Side-chain requirements of a minibinder against the endoribonuclease toxin ChpB

The target, ChpB from Gammaproteobacteria, is represented by the sequence: MKRPKLNRADIVRLNLSPTAGREQQGDFRPALILTPAAYNASGLAVIAPITQGGDFARYAGFAVPLSGTGTETQGVVLCNQIRTVDLEARGAKRIEAVPEVVIDDVLARVQALFE

The starting design is a minibinder of 66 residues: GETSKEKLEKLYKKVKRLKKKGKITEKEKEEVYKELGKISKNMIKELGKESFPISFVEAITRELNQ

The two are predicted to dock like this:
């Protein structure tokens, strides 16, 4: 357990600048990993960013709030802004996992984008 | 050789075969995800874009969990 692979439901902090690189060191933000460890072993993950942005994000049909879920990470998961990232290139570090009800809700909303 | 797109199509067909045999085991899901990750990384390398394979990842994930 000391070095678990990054897995679905893990919140990571990583560099989310427009491109992976050295342009902006230290601009690390939380994101929720949506792909399982077996996929992430490739070095890639599909993630949803977590933001403490404006009120509309909390009430949009694609924002899942973390408040009241027991996580230390605050904000909302933006299910309509998912992206593939290179975990190593962006310096991803695990923070915590979200409860199962949270990841299930997020995955359902993500799936709805493709229906 | 075989393109990344052809590999994805073959993987999708493999998942459909696994579903026809019955409930997909966790080991089978892991093997599919490992292969999908390798294909995704190669495809990004070929195309130079991180975002391209999301729809394929979603399609495979949907098939594995239906």
């Amino acid at each position: 357990m000391k070095r678990p692979k990054l897995n679905r439901a893990d919140i990571v902090r990583l560099n989310l600048s427009p491109t992976a690189g050295r342009e902006q060191q230290g601009d690390f933000r939380p994101a929720l990993i949506l792909t399982p460890a077996a996929y992430n072993a490739s070095g890639l993950a599909v993630i949803a960013p977590i933001t403490q942005g404006g009120d509309f994000a909390r009430y949009a049909g694609f924002a899942v709030p973390l408040s009241g879920t027991g996580t230390e990470t605050q904000g909302v998961v933006l299910c309509n802004q998912i992206r593939t990232v290179d975990l190593e290139a962006r310096g991803a570090k695990r923070i915590e996992a979200v409860p199962e009800v949270v990841i299930d809700d997020v995955l359902a909303r993500v799936q709805a984008l493709f229906e | 050789g075989e393109t990344s797109k052809e590999k994805l199509e073959k993987l999708y067909k493999k998942v459909k075969r696994l579903k026809k045999k019955g409930k997909i085991t966790e080991k089978e899901k892991e093997e599919v995800y490992k292969e999908l990750g390798k294909i995704s990384k190669n495809m990004i390398k070929e195309l130079g874009k991180e975002s391209f394979p999301i729809s394929f990842v979603e399609a495979i994930t949907r098939e594995l969990n239906q």

The site on ChpB combines a helical patch around Ala38, Tyr39 and Ser42, strands bearing Leu44, Arg83 and Thr84, and a C-terminal helix bearing Gln111 and Phe114. The binder meets it with its second and third helices and the loop between them. Every structure and binding outcome described here is computed rather than measured. Each candidate is made from the template, the best design so far, and its mutations are carried forward only if it replaces that template.

Carrying Lys34 to Tyr and Glu50 to Trp, the binder is predicted to interact far more weakly than the starting template. Lys34 originally rests against target Ala38, while Glu50, in the loop, hydrogen-bonds to target Thr84 and Asp86 and forms a salt bridge with Arg90. The candidate cannot be placed reliably. Losing the salt bridge is a plausible cause, but the two mutations cannot be separated.

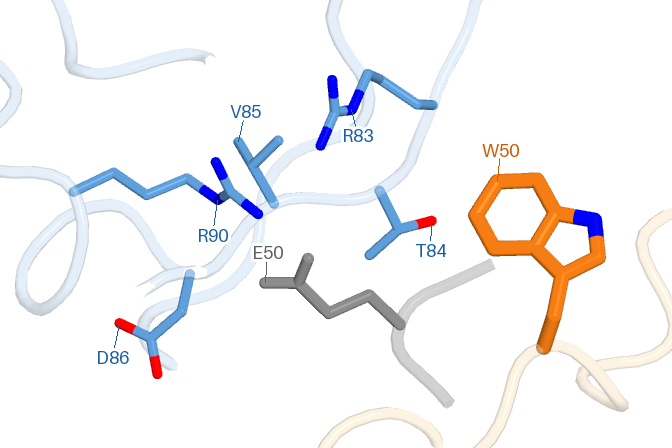
Glu50 to Trp is overlaid on the template pose near target Thr84, Asp86 and Arg90, with the old side chain gray, the new orange and target residues blue. Each close-up shows one of several predicted models, with close polar atoms joined by dashes; the discussion ignores those that don't recur across predictions.

Against the template, Leu36 to Ala gives weaker predicted binding. Leu36, in the second helix, packs against target Tyr39, whereas the alanine candidate has no dependable pose. A methyl group is probably too short to cover the ring.

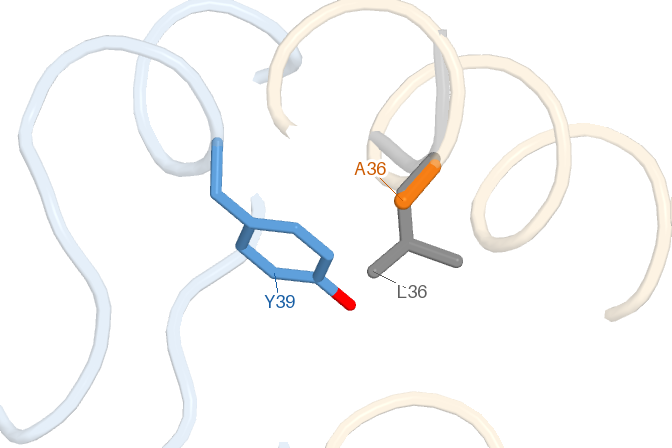
Leu36 to Ala is shown beside target Tyr39.

The binder with Glu30 to Gln and Ser40 to Ala is expected to underperform the template by a wide margin. Glu30 lies against target Ala38, and Ser40 both touches and hydrogen-bonds to target Tyr39. The new binding mode is uncertain. Alanine cannot reproduce serine's close polar fit, although either mutation could contribute.

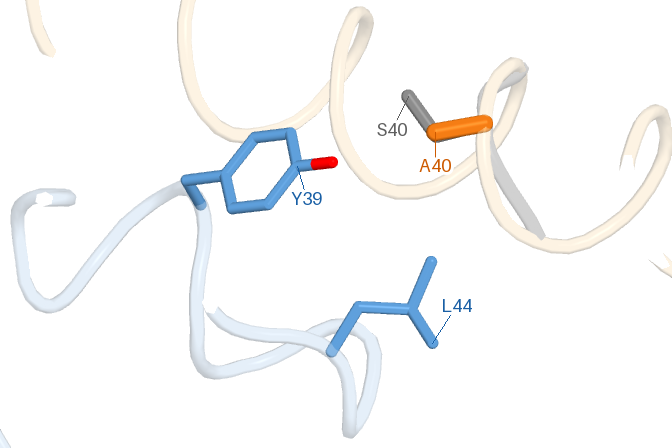
Ser40 to Ala is overlaid on the template pose near target Tyr39 and Leu44.

With Phe52 to Val, the binder forms a stronger modelled interaction and becomes the template. Phe52, in the third helix, has no consistent target contact, and valine only grazes target Thr84. A hydrogen bond from binder Tyr33 to target Arg8 also disappears, so the contacts do not explain the gain.

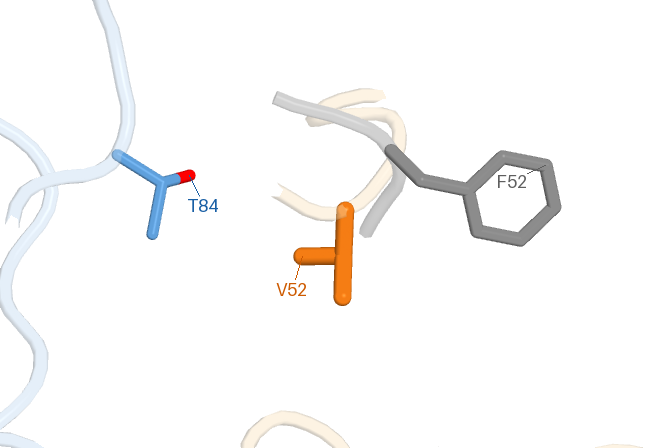
Phe52 to Val is shown beside target Thr84.

Relative to this template, Ser40 to Gln makes predicted binding far weaker. Serine's packing and hydrogen bond with target Tyr39 give way to a complex with no reliable arrangement. Glutamine is also polar, but is probably too long for so close an approach.

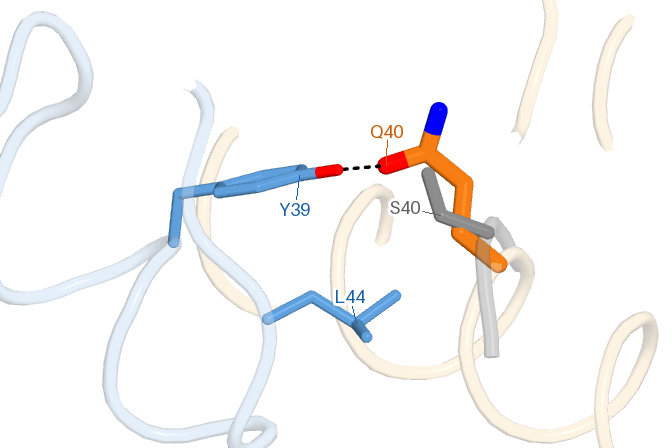
Ser40 to Gln appears with target Tyr39 and Leu44.

The binder with Lys38 to Glu is predicted to outbind the template, and replaces it. Either residue merely brushes target Ser42 from the second helix, and a salt bridge between binder Lys41 and target Asp86 is lost. The charge reversal may suit this lysine-rich helix, but no direct contact accounts for the improvement.

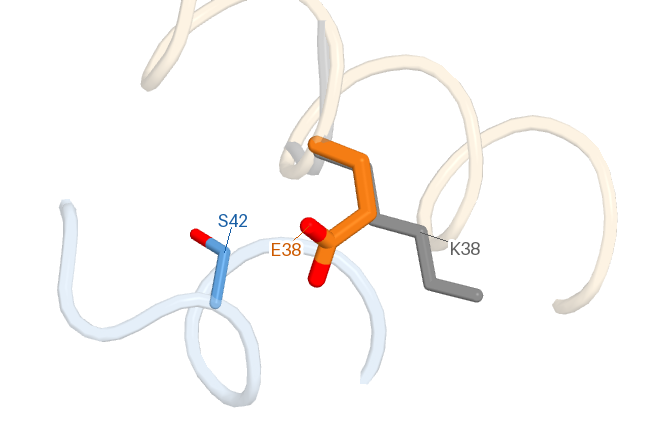
Lys38 to Glu is shown beside target Ser42.

Carrying Glu30 to Phe, the binder has a weaker computed interaction than the template. Both side chains lie against target Ala38, so the ring gains no new partner. This position may be exposed enough to prefer a polar residue, though the contacts leave the cause open.

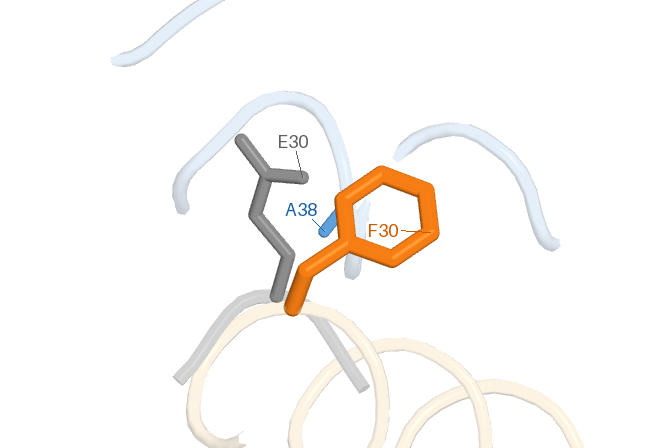
Glu30 to Phe appears next to target Ala38.

Compared with the template, Lys41 to Ile is predicted to bind far more weakly. From the second helix, Lys41 lies along target Ser42 and Leu44 and hydrogen-bonds to the Ser42 backbone. No trustworthy pose emerges with isoleucine, whose short, branched side chain presumably cannot replace lysine's flexible reach.

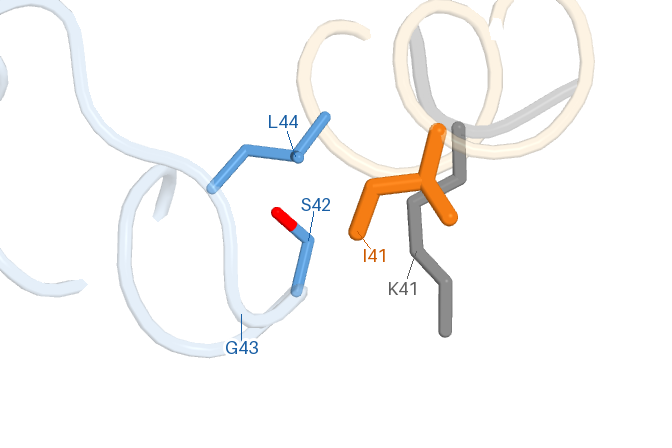
Lys41 to Ile is overlaid on the template pose near target Ser42, Gly43 and Leu44.

The binder with Arg62 to His falls far short of the template in predicted binding. Arg62, late in the third helix, lightly touches target Gln111 and Phe114, and histidine keeps only the former. Binder Lys41 also loses its hydrogen bond to target Ser42. These modest changes do not explain so large a decline.

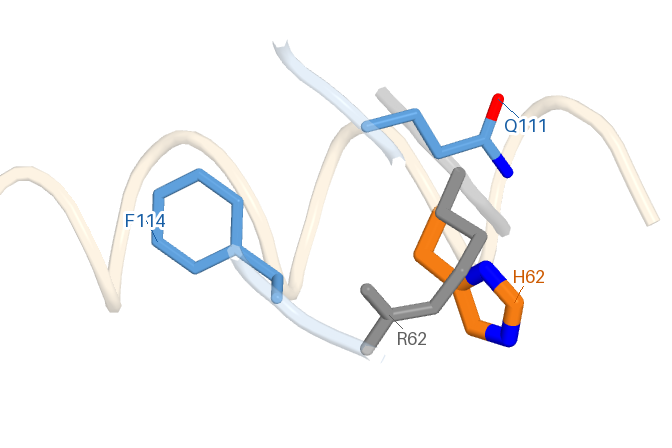
Arg62 to His is shown with target Gln111 and Phe114.

With Ile54 to Pro, the modelled interaction is weaker than the template's. Ile54 sits against target Ile82, Arg83 and Phe114, and proline exchanges Phe114 for Val46. Binder Val52 gains a backbone hydrogen bond to target Thr84, while binder Lys41 loses its bond to target Ser42. Proline's shorter reach and constrained backbone may change how the third helix is seated.

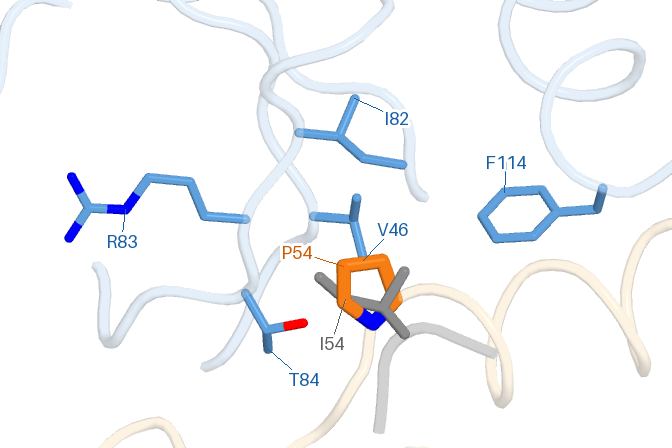
Ile54 to Pro appears among target Val46, Ile82, Arg83, Thr84 and Phe114.

Against the template, Glu58 to Phe gives stronger predicted binding, and is carried forward. Glutamate, in the third helix, contacts only target Phe114. Phenylalanine also reaches target Leu34, Val46 and Val110, and its backbone hydrogen-bonds to Gln111. Replacing a charge with a nonpolar group probably suits this hydrophobic pocket. The gain comes despite the loss of the bond between binder Lys41 and target Ser42, which therefore appears dispensable.

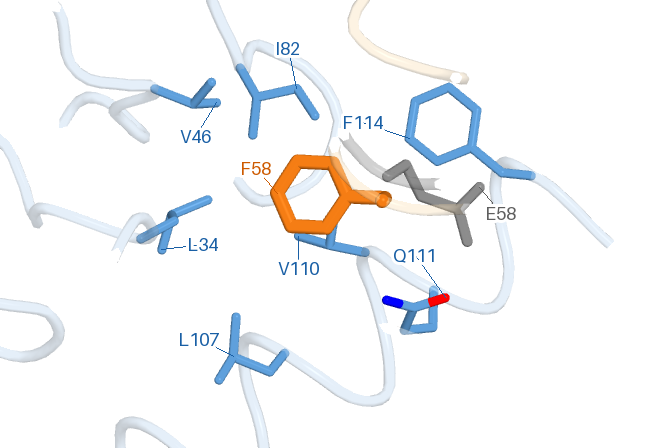
Glu58 to Phe is shown among target Leu34, Val46, Val110, Gln111 and Phe114.

The binder with Thr61 to Ser roughly matches the template in predicted binding, so threonine stays. Thr61, in the third helix, skims target Arg8 and Gln111. Serine keeps only the Arg8 contact, and binder Val52 settles against target Thr84. The threonine methyl group seems to contribute little.

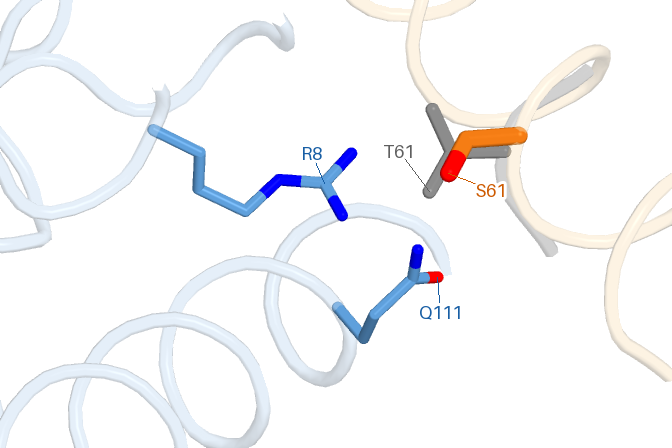
Thr61 to Ser appears with target Arg8 and Gln111.

Carrying Ser40 to Gln, now alongside Glu38 and Phe58, the binder forms a far weaker predicted interaction than the template. Glutamine preserves the hydrogen bond to target Tyr39 but not the packing. Binder Lys41 gains a salt bridge to target Asp86 and binder Val52 meets target Thr84, yet binder Ile54 and Phe58 part from target Phe114 and Leu34, respectively. The longer side chain appears to displace the binder, suggesting that a hydrogen bond here is insufficient without small size.

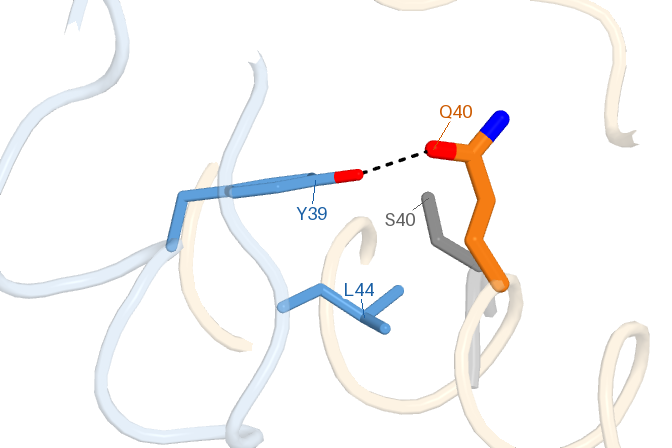
Ser40 to Gln is shown beside target Tyr39 and Leu44.

Set against the template, Tyr33 to Leu is about equivalent in computed binding and is not adopted. Tyr33, in the second helix, covers target Pro36, Ala38 and Tyr39 and, in this template, hydrogen-bonds to Arg8. Leucine retains only Pro36 and Ala38, while binder Val52 and Arg62 gain packing with target Thr84 and Gln111, respectively. Those gains may compensate, or nonpolar cover may be most of what the position needs.

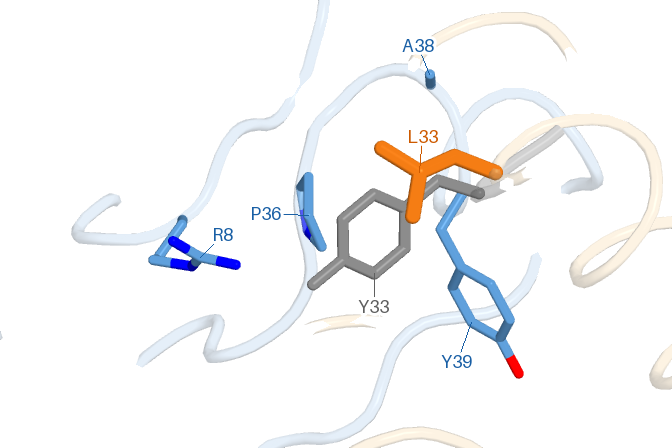
Tyr33 to Leu appears with target Arg8, Pro36, Ala38 and Tyr39.

The binder with Phe58 to Val is expected to bind about as well as the template, which is retained. Valine gives up target Leu34, Val46 and Val110, but lies against Gln111 and Phe114 and keeps the backbone hydrogen bond. Binder Arg62 gains a bond to the target Gln111 backbone, while binder Ile54 loses target Phe114. Nonpolar character may thus matter more at position 58 than filling the pocket.

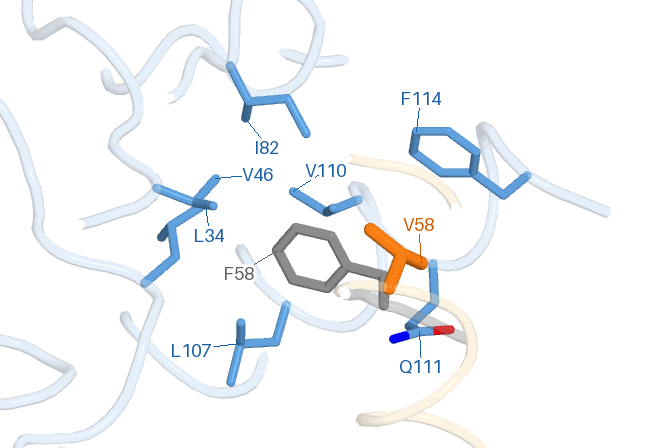
Phe58 to Val is shown among target Leu34, Val46, Val110, Gln111 and Phe114.

With Tyr33 to Phe and Ser55 to Val, the binder forms a stronger modelled interaction and becomes the template. Phe33 keeps the contacts with target Pro36, Ala38 and Tyr39 but lacks the hydroxyl that bonded to Arg8. Val55, in the third helix, meets target Phe114 as serine did. Both mutations put less polar groups against largely nonpolar surfaces, a plausible benefit that cannot be assigned to either alone.

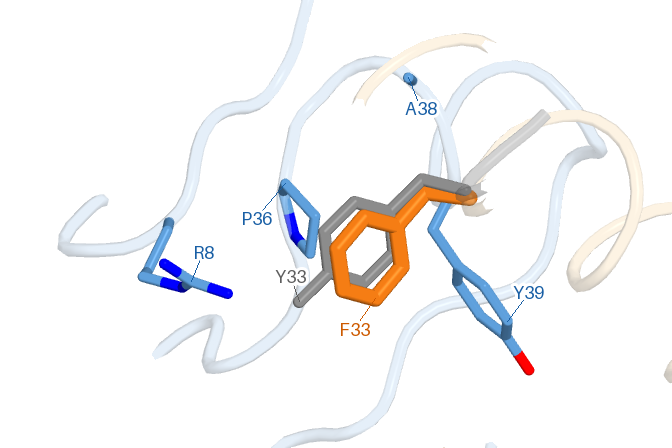
Tyr33 to Phe is shown with target Arg8, Pro36, Ala38 and Tyr39.

Relative to this template, Gly37 to Trp with Val55 to Ile gives far weaker predicted binding. Gly37, in the second helix, lies just within reach of target Tyr39, Ser42 and Leu44, and Val55 rests on target Phe114. The candidate's placement is unresolved. There is probably no room for tryptophan, although an effect of isoleucine cannot be excluded.

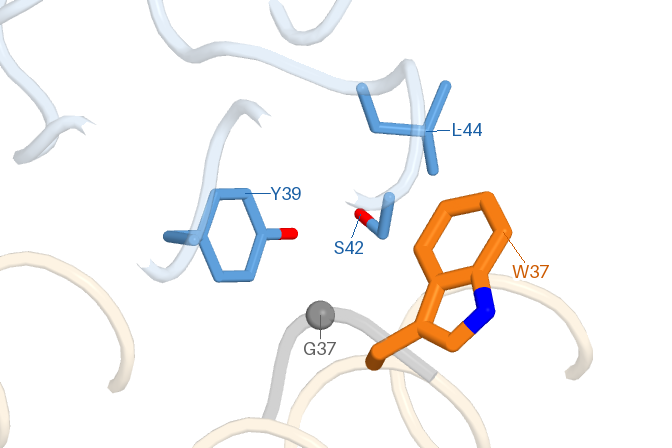
Gly37 to Trp appears beside target Tyr39, Ser42 and Leu44.

The binder with Glu30 to Asp and Phe58 to Tyr is predicted to underperform the template. Asp30 still meets target Ala38. Whereas Phe58 contacts target Leu34, Val46, Ile82, Val110 and Phe114, tyrosine touches only Gln111 and Phe114. The backbone hydrogen bonds from binder position 58 to target Gln111 and from binder Glu50 to target Thr84 are lost. The pocket may resist burying a hydroxyl, but that effect is not isolated from the shortening at position 30.

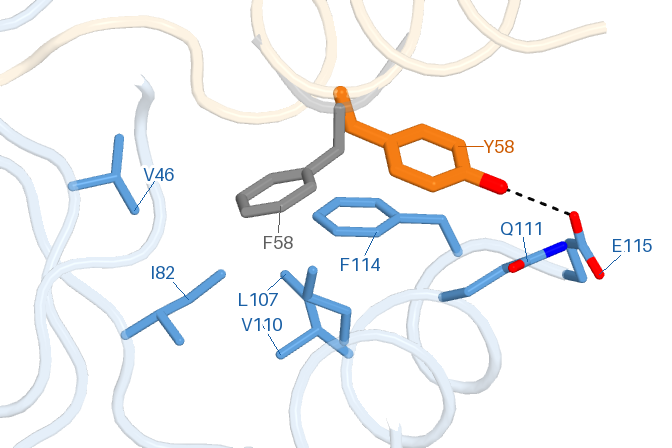
Phe58 to Tyr is shown among target Val46, Ile82, Val110, Gln111 and Phe114.

Carrying Lys34 to Gln, the binder has a computed interaction about equal to that of the template, which stays unchanged. Lysine makes only glancing contact with target Ala38, and glutamine adds an equally light touch on Tyr39. The positive charge seems unimportant at this peripheral position.

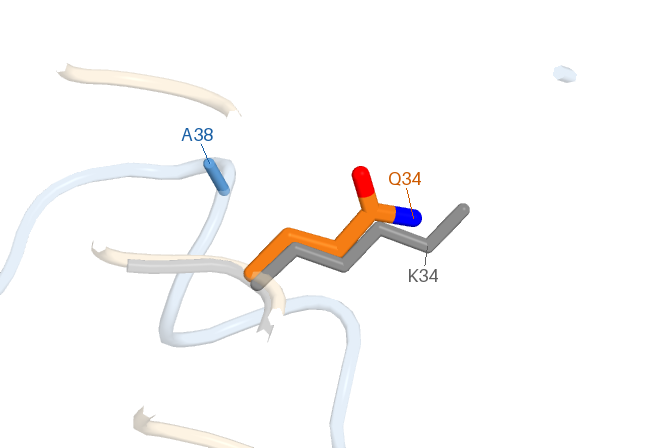
Lys34 to Gln appears next to target Ala38.

The best design combines Tyr33 to Phe, Lys38 to Glu, Phe52 to Val, Ser55 to Val and Glu58 to Phe. Its interface is modelled with confidence, and its predicted binding is far stronger than that of the starting design.

Its sequence is: GETSKEKLEKLYKKVKRLKKKGKITEKEKEEVFKELGEISKNMIKELGKESVPIVFVFAITRELNQ

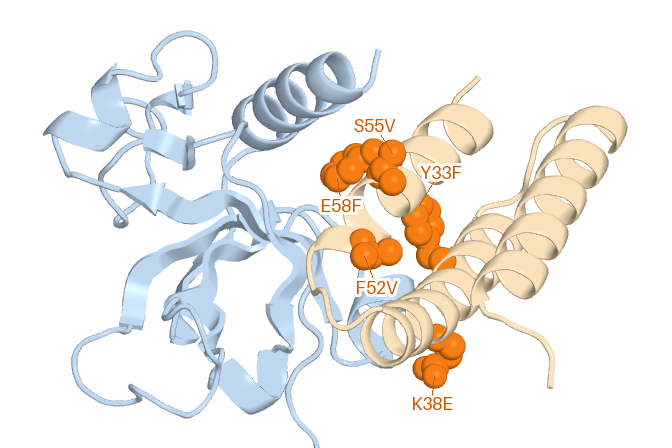
The whole final complex is shown with the target pale blue, the binder pale orange and side chains that differ from the start as orange spheres.

The predictions favor a binder that fits closely around target Tyr39 and presents a nonpolar face to the region around target Phe114. On the binder's second helix, this means a small hydrogen-bonding serine at 40, leucine at 36, a long lysine at 41 and hydrophobic cover at 33, with Ile44 resting on target Leu44. On the third helix, it means isoleucine at 54 and a nonpolar residue at 58, where phenylalanine and valine fare similarly, accompanied in the best design by Val55 and Val57. Between the helices, binder Glu50 pairs with target Arg90. Binder Glu38 and Val52 are also favored, for reasons the contacts do not reveal, while positions 34 and 61 tolerate the mild substitutions examined.

The predictions disfavor lengthening binder Ser40 to glutamine, trimming Leu36, and placing phenylalanine at 30, isoleucine at 41, proline at 54 or histidine at 62. On the less certain evidence of paired mutations, they also argue against bulk at 37, loss of the acid at 50 and a hydroxyl on the ring at 58.